User: Which surface of the target, a DUF1330 domain-containing protein from an Alphaproteobacteria bacterium, does this nanobody cover?

Target: MAAFLIVHRRNITDSETLKEYAKGVESTIKAFGGEVVVRSDNFDVLEGHWTPGKKHVDSRPERITVVKFPDMPALKSWYDSDQYAEFKVIRQSSSDSDVVAVQGDDLR

Starting nanobody: QVQLVESGGGLVQAGGSLRLSCAASGFTFEPYVMAWYRQAPGKEREWVAAIFRRLRLIKYADSVKGRFTISRDNAKNTVYLQMNSLKPEDTAVYYCYVYSGRQYWGQGTQVTVSA

Predicted complex (target, then binder):
């Protein structure tokens, strides 16, 4: 069953570097059978308490990314891979992120 | 065993210079990332500068850009931080960071900049 990486990114401090590396990171994702299905700054908060401009865990993310992997082992292998390593450090140094791996189920 | 040994810290007057060194040993693969972080008293550790080997990229925090230069000597597996035009707000413990399969941290070297 598919697994999903969900990233909420806040306080992006170096958007030019992150744009450059967003292009490069996708090849590392594809190498582990993954695909980016969402990467967006354009989303609406329909319910909840995210507030714009605040620097805390309740602030609205500046970007939401969703990456689909064929399974959880593939996702975790990519996350810990040498191929992703430099991009991981770039993300961590250029923003505050919540990064979760979500086990998908067989919904139809 | 992986070892990171920082040196070159000390006391310096504002406007002065210091050069930090971090000798890295015990890696089975050449490190992908070599970086410096710092932590001032009562503050969280913050990133200062990094070399990304595979991406051929060098990054600096805005607060040190133009004053600090990170470099490496591949033959010695050593990373340097040249710190010029030092300010009292640069006072911190400076930590060497290496990523090679996992994160490795040095024990830190104290830099103190007096007014």
């Amino acid at each position: 069953m598919a697994a999903f990486l969900i990233v909420h990114r806040r306080n992006i401090t170096d958007s030019e570097t992150l744009k450059e590396y967003a292009k490069g990171v996708e090849s590392t994702i594809k190498a582990f059978g993954g695909e980016v299905v969402v990467r967006s700054d354009n989303f609406d908060v329909l319910e909840g308490h995210w507030t714009p401009g605040k620097k805390h865990v309740d602030s609205r993310p500046e970007r939401i990314t969703v990456v689909k992997f064929p399974d959880m082992p593939a996702l975790k292998s990519w996350y810990d891979s040498d191929q992703y390593a430099e991009f991981k450090v770039i993300r961590q140094s250029s923003s505050d992120s919540d990064v979760v791996a979500v086990q998908g189920d067989d919904l139809r | 065993q992986v070892q990171l040994v920082e040196s070159g810290g000390g006391l310096v007057q504002a406007g002065g210079s210091l050069r930090l060194s971090c000798a890295a040993s015990g890696f089975t693969f050449e490190p992908y990332v070599m970086a410096w972080y710092r932590q001032a008293p009562g503050k969280e550790r913050e990133w200062v500068a990094a070399i990304f080997r595979r991406l051929r990229l060098i990054k600096y925090a805005d607060s040190v850009k133009g004053r600090f230069t990170i470099s490496r000597d591949n033959a010695k597996n050593t990373v340097y931080l040249q710190m010029n035009s030092l300010k009292p707000e640069d006072t911190a413990v400076y930590y060497c960071y290496v990523y090679s399969g996992r994160q490795y941290w040095g024990q830190g070297t104290q830099v103190t900049v007096s007014a």

Model: It covers a mostly helical patch, where the target's acidic Asp14, Asp82 and Glu86 accompany the more hydrophobic Tyr21, Ala85, Val89 and Ile90. The binder's CDR2 supplies much of the contact. All structures and binding effects described here are predicted by computation, not measured.

User: What does the first round, Y32I/F52W, do?

Model: Predicted affinity decreases. In the starting binder, Tyr32 hydrogen-bonds to target Asp82, and Phe52 rests against target Glu86, Val89 and Ile90. The variant cannot be placed reliably, so a lost hydroxyl and an oversized ring are only possible causes. The parent sequence, meaning the best design so far, remains the starting one.

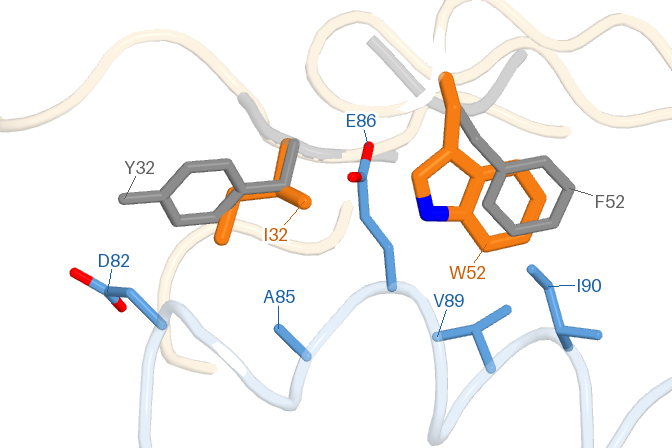
Y32I/F52W on the earlier pose near target Asp82, Glu86 and Val89, with old side chains gray, new ones orange and target residues blue. Dashes in these pictures mark polar contacts in a single prediction; some don't hold up in repeat predictions, and the text doesn't count them.

User: And Y32L/R54N/L55M?

Model: Predicted affinity decreases sharply. Binder Arg54 and Leu55 normally hold target Glu86 through their backbones, with Leu55 also against target Tyr21 and Phe87. No dependable complex emerges, and these changes cannot be separated from the loss of binder Tyr32.

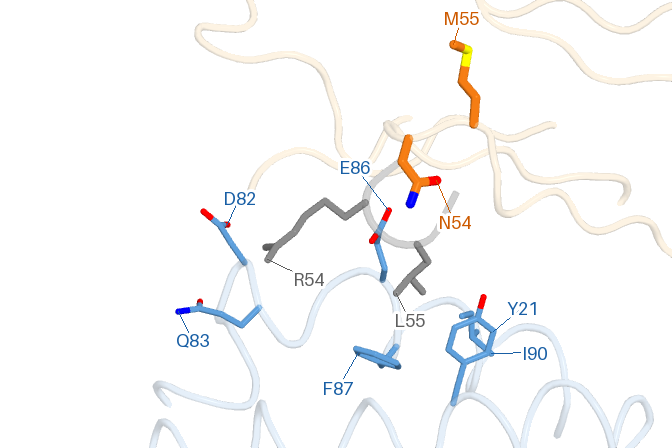
R54N/L55M overlaid on the earlier pose, near target Tyr21, Glu86 and Phe87.

User: How does Y32F/L55Y/Y99E fare?

Model: Predicted affinity is essentially unchanged, so the parent sequence stays. Binder Phe32 lacks the bond to target Asp82, Tyr55 only grazes target Glu20, and Glu99 brings a like charge near target Glu86. The binder shifts, losing its backbone bonds to that glutamate but gaining a salt bridge to it from Arg54, plus a hydrogen bond from Tyr37 to target Gln92. The gains and losses may cancel.

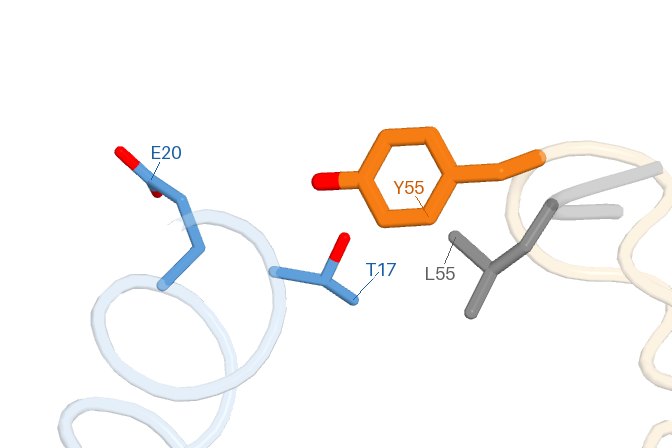
L55Y near target Thr17 and Glu20, with the old binder laid onto the new pose.

User: What about R54H alone?

Model: It decreases predicted affinity. Binder Arg54 lies against target Glu86, and a shorter, mostly neutral histidine may suit that acidic neighbour less well. With the variant's placement uncertain, the contacts cannot confirm this.

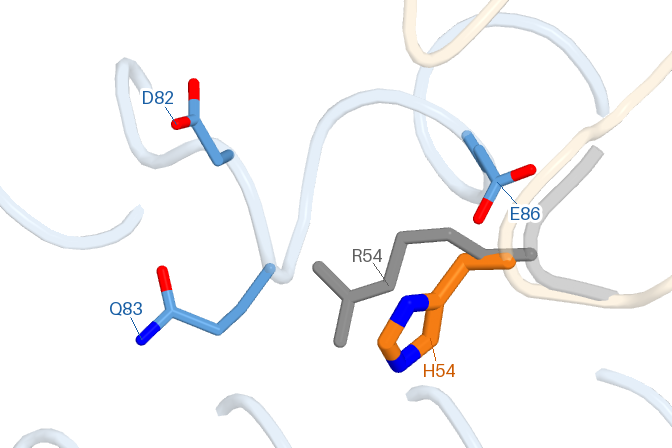
R54H beside target Asp82, Gln83 and Glu86.

User: What happens with Y32F/F52L/R54F?

Model: Predicted affinity decreases here too. The binder gives up the hydroxyl that bonds to target Asp82, the ring against target Val89 and Ile90, and a positive charge beside target Glu86. Any of these could matter, and there is no trustworthy pose to distinguish them.

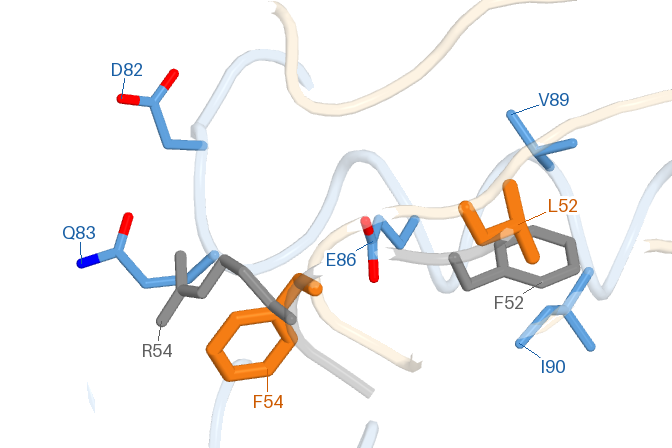
F52L/R54F with target Glu86, Val89 and Ile90.

User: And L55M/Y97P/G101H?

Model: The result is a decrease in predicted affinity, with no clear binding geometry. Binder Tyr97 and Gly101 only brush target Val89 and Asp82, respectively, so little direct contact is at stake there. Proline may distort the strand entering CDR3, or methionine may fit target Tyr21 less well than leucine.

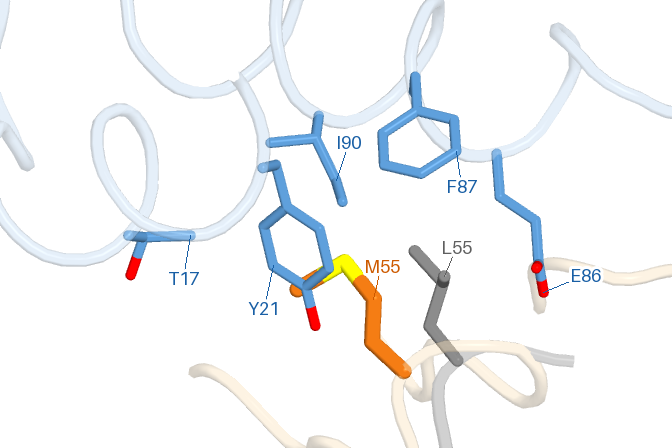
L55M on the earlier pose, near target Tyr21, Glu86 and Phe87.

User: What does L55K do by itself?

Model: Predicted affinity decreases steeply, and the binder finds no convincing position. Its Leu55 sits against the rings of target Tyr21 and Phe87. A charged lysine is probably costly in those surroundings, even with target Glu86 nearby.

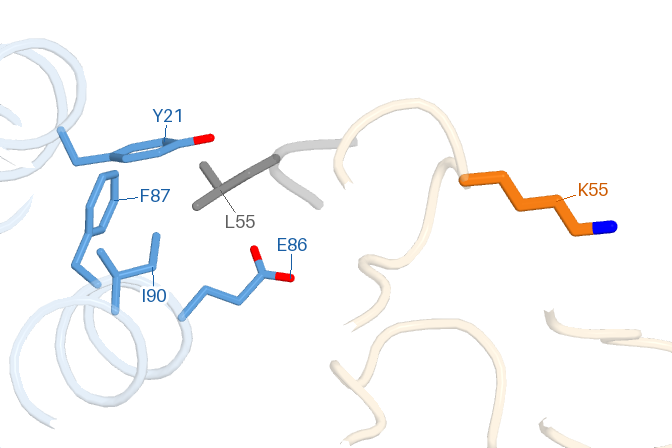
L55K on the earlier pose, among target Tyr21, Glu86, Phe87 and Ile90.

User: How about V33G/R53K/L57I?

Model: This round decreases predicted affinity. Binder Val33 touches target Glu86 and Val89, the Arg53 backbone bonds to that same glutamate, and Leu57 meets target Tyr21. Glycine removes a packing side chain and could loosen CDR1, but the new contacts are uncertain and no substitution is isolated.

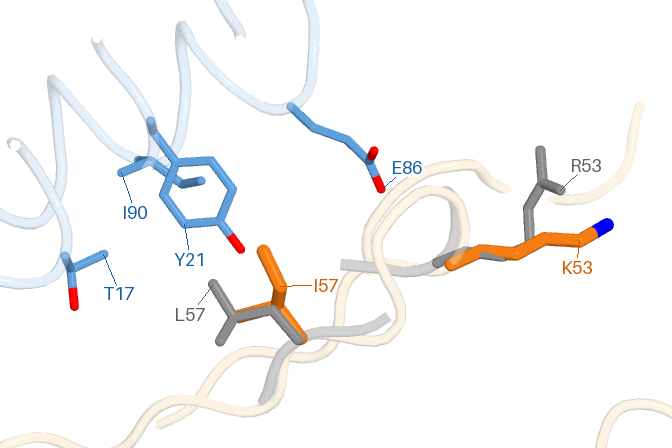
R53K/L57I on the earlier pose, near target Tyr21 and Glu86.

User: What comes of K59R/G101Q/R102Y?

Model: Predicted affinity increases, making this the parent sequence. Binder position 59 trades a salt bridge with target Asp14 for a hydrogen bond to target Thr13 and packing against Ser93. Binder Tyr102 rests on target Asp82, where arginine had no steady contact, while Gln101 stays peripheral. The new contacts seem to outweigh the losses, which include binder Leu55's backbone bond to target Glu86, though the credit cannot be divided.

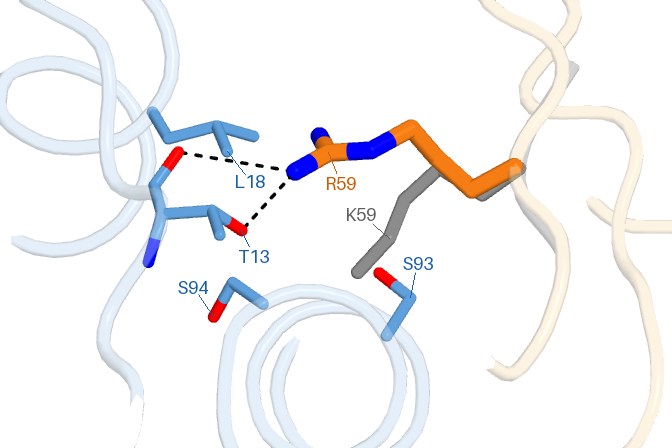
K59R near target Thr13, Leu18 and Ser93, with the old binder laid onto the new pose.

User: And L57E on that background?

Model: Predicted affinity increases, and the substitution is kept. Binder Leu57 by now only skims target Leu18, and glutamate similarly skims target Ser15 and Thr17. Nearby, binder Arg54 gains contact with target Tyr21, and Leu55 with target Thr17. A polar side chain plausibly suits this hydroxyl-bearing edge and lets CDR2 settle.

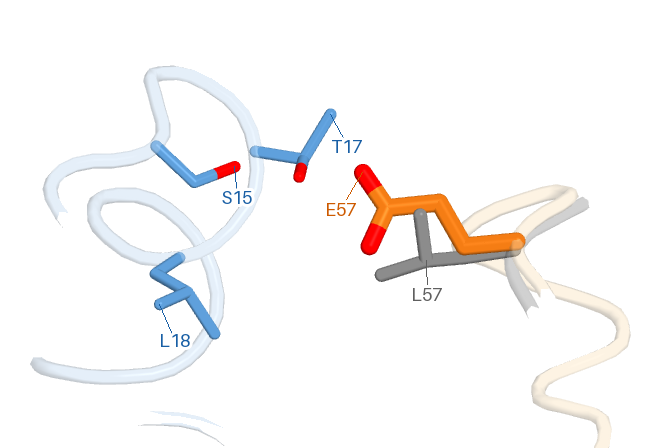
L57E beside target Ser15, Thr17 and Leu18.

User: What does R59H/Q103K give?

Model: A large decrease in predicted affinity. Binder Arg59 lies against target Ser93, while Gln103 hydrogen-bonds to the backbone of target Asp80 and Ser81. Histidine lacks arginine's reach and lysine lacks glutamine's amide, which may explain why no reliable pose is found.

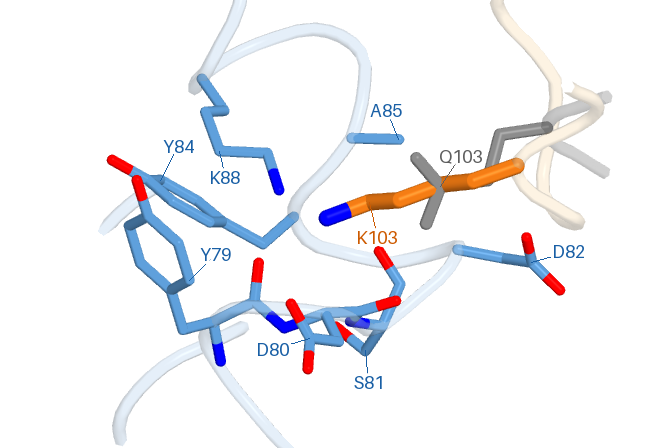
Q103K on the earlier pose, near target Asp80, Ser81, Asp82 and Ala85.

User: How does R54I/Y97F compare?

Model: It increases predicted affinity, and both substitutions join the parent sequence. Binder Ile54 gives up arginine's hydrogen bond and packing with target Tyr21, Leu55 leaves target Ile90, and Phe97 meets target Val89 as tyrosine did. These contacts do not explain the gain. It may be indirect, since binder Glu57 now hydrogen-bonds to target Ser15, and Arg59 to target Thr13.

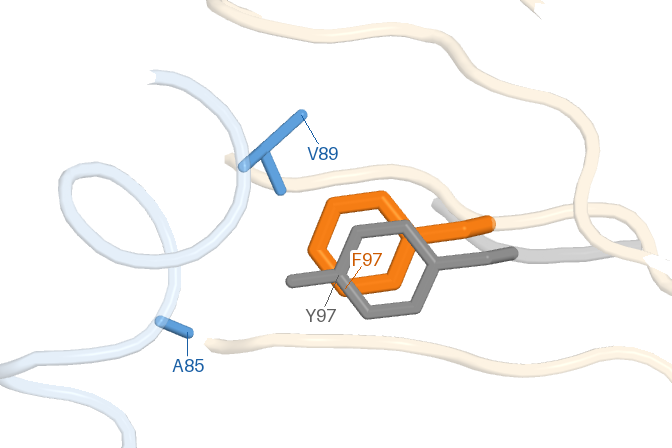
Y97F beside target Ala85 and Val89.

User: What about Y32I/R59Y/Y99A?

Model: Predicted affinity decreases greatly, leaving the complex poorly defined. Binder Tyr32 hardly reaches the target at this stage, but Arg59 bonds to target Thr13, and Tyr99 bonds to the backbone of target Asp82 while covering Ala85 and Glu86. Losing those anchors is a likely cause.

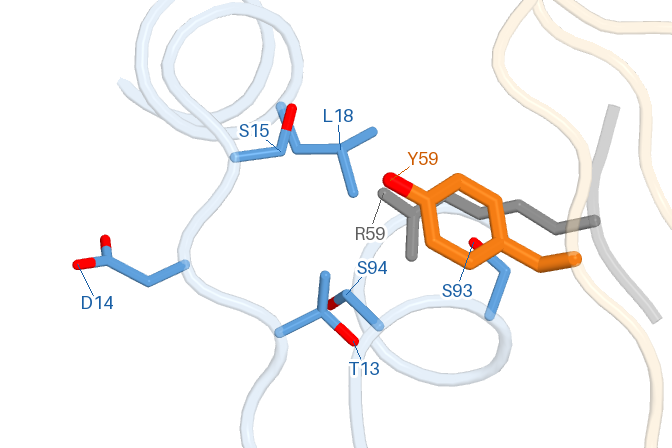
R59Y with target Thr13, Leu18 and Ser93.

User: And Y99K/Q101F/Q103S?

Model: Again predicted affinity decreases sharply. Binder Gln101 is marginal, whereas Tyr99 and Gln103 together grip the target backbone from Asp80 to Asp82 and lean on its Ala85. Lysine and a short serine probably cannot reproduce this, although their own contacts are unresolved.

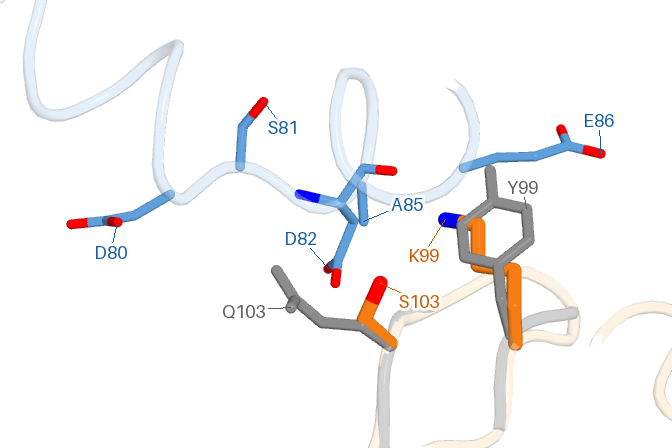
Y99K/Q103S on the earlier pose, near target Asp80, Ser81, Asp82 and Ala85.

User: What is the effect of L55Y/E57S?

Model: There is a steep decrease in predicted affinity, without a credible pose. Binder Leu55 fits against target Thr17 and Tyr21, and Glu57 bonds to target Ser15. Tyrosine may crowd the first site, or serine fall short of the second. L55Y appeared earlier in a neutral combination, so it cannot simply take the blame.

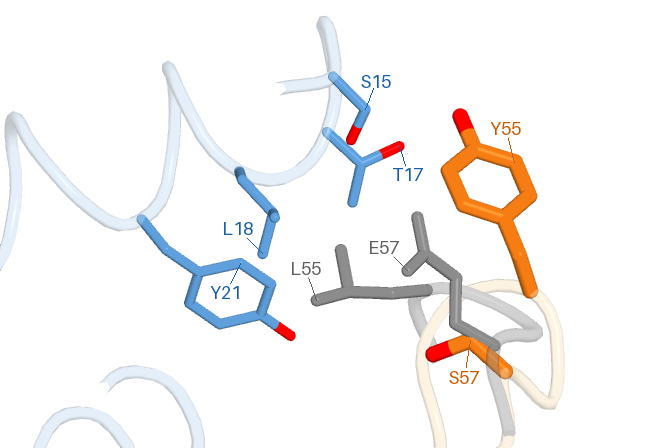
L55Y/E57S beside target Ser15, Thr17 and Tyr21.

User: How does F52V/R59G/Y102F do?

Model: Predicted affinity decreases heavily, and the binder's placement becomes doubtful. Its Phe52 spans target Val89, Ile90 and Ser93, which valine is probably too small to do, and glycine erases the side chain that holds target Thr13. Removing binder Tyr102's hydroxyl near target Asp82 looks milder but is not tested separately.

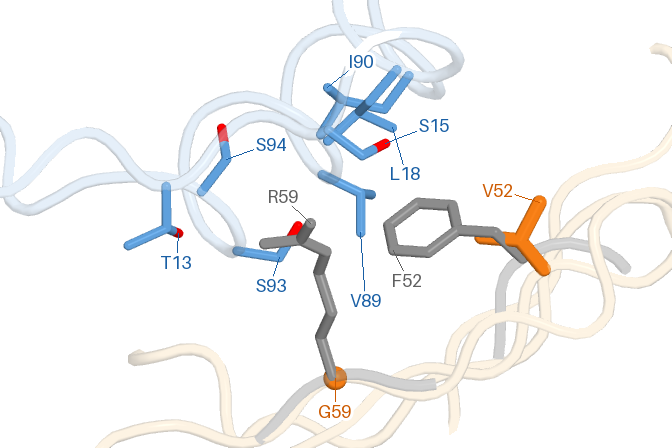
F52V/R59G on the earlier pose, near target Thr13, Val89, Ile90 and Ser93.

User: And F52L alone?

Model: Predicted affinity decreases. Leucine makes only glancing contact with target Val89, Ile90 and Ser93, where phenylalanine packed. The bonds from binder Glu57 and Arg59 to target Ser15 and Thr13 also vanish, suggesting that the ring helps position the rest of CDR2.

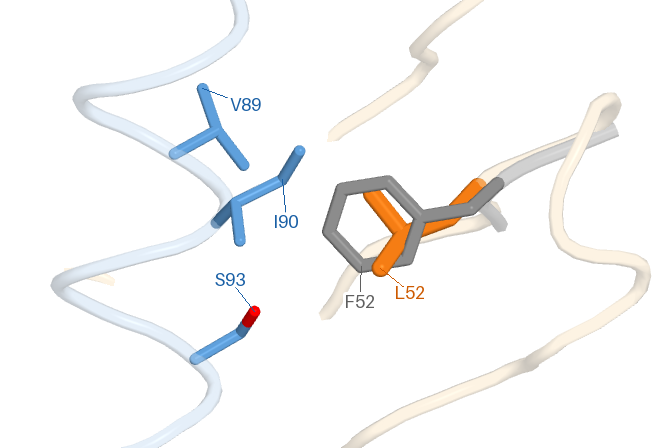
F52L facing target Val89, Ile90 and Ser93.

User: What does R59T do?

Model: It decreases predicted affinity by a wide margin. Binder Arg59 bonds to both the side chain and backbone of target Thr13 and lies against target Leu18 and Ser93. With threonine the binder adopts a different pose, putting this position against target Thr17 and Tyr21. Arginine's length and hydrogen-bond donors appear to hold the orientation.

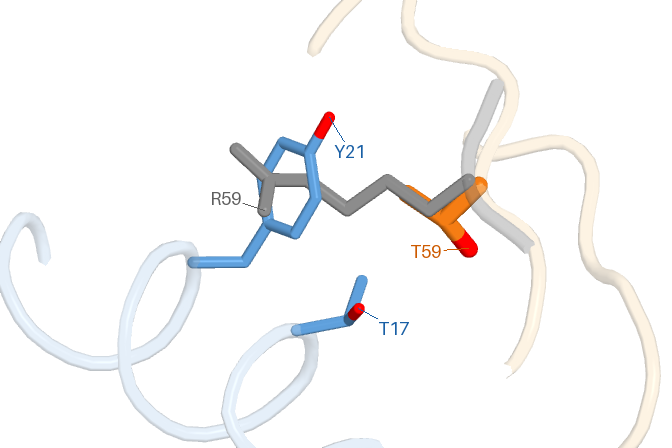
R59T near target Thr17 and Tyr21, with the old binder laid onto the new pose.

User: Which design is best overall?

Model: The one carrying R54I/L57E/K59R/Y97F/G101Q/R102Y. Its predicted affinity is far above the start, and its interface is modelled with confidence.

Final nanobody: QVQLVESGGGLVQAGGSLRLSCAASGFTFEPYVMAWYRQAPGKEREWVAAIFRILREIRYADSVKGRFTISRDNAKNTVYLQMNSLKPEDTAVYYCFVYSQYQYWGQGTQVTVSA

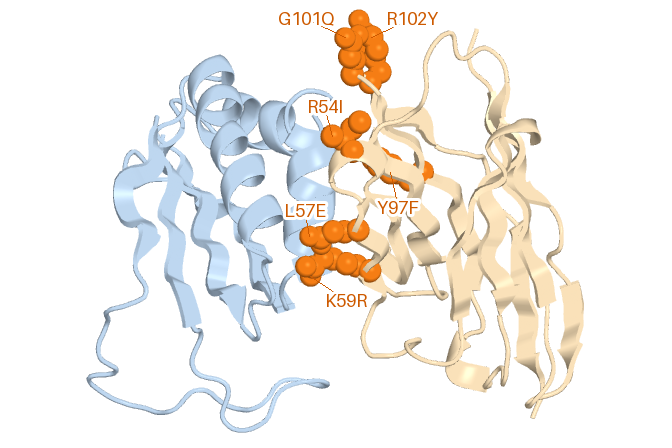
The final complex, with the target pale blue, the binder pale orange and side chains that differ from the start as orange spheres.

User: So what does this target want from a binder?

Model: The predictions favor a hydrophobic centre with hydrogen bonds at either end. Binder Val33, Phe52 and Phe97 gather on target Val89, with phenylalanine preferred over leucine at 52. Framework Tyr37 and Trp47 cover target Gln92 and Ser93, and binder Leu55 offers a nonpolar surface to target Tyr21.

At one end, they favor a long arginine at binder position 59 for target Thr13, and glutamate at 57 near target Ser15. At the other, binder Tyr99, Tyr102 and Gln103 supply rings and hydrogen bonds around target Asp80 to Ala85, though that evidence comes only from combined substitutions.

They disfavor lysine at binder position 55, shrinking 52 or 59, and replacing 99 and 103 together. Although this surface is acidic, every round that introduces a lysine lowers predicted affinity, so shape and hydrogen-bond geometry look like better guides than charge alone.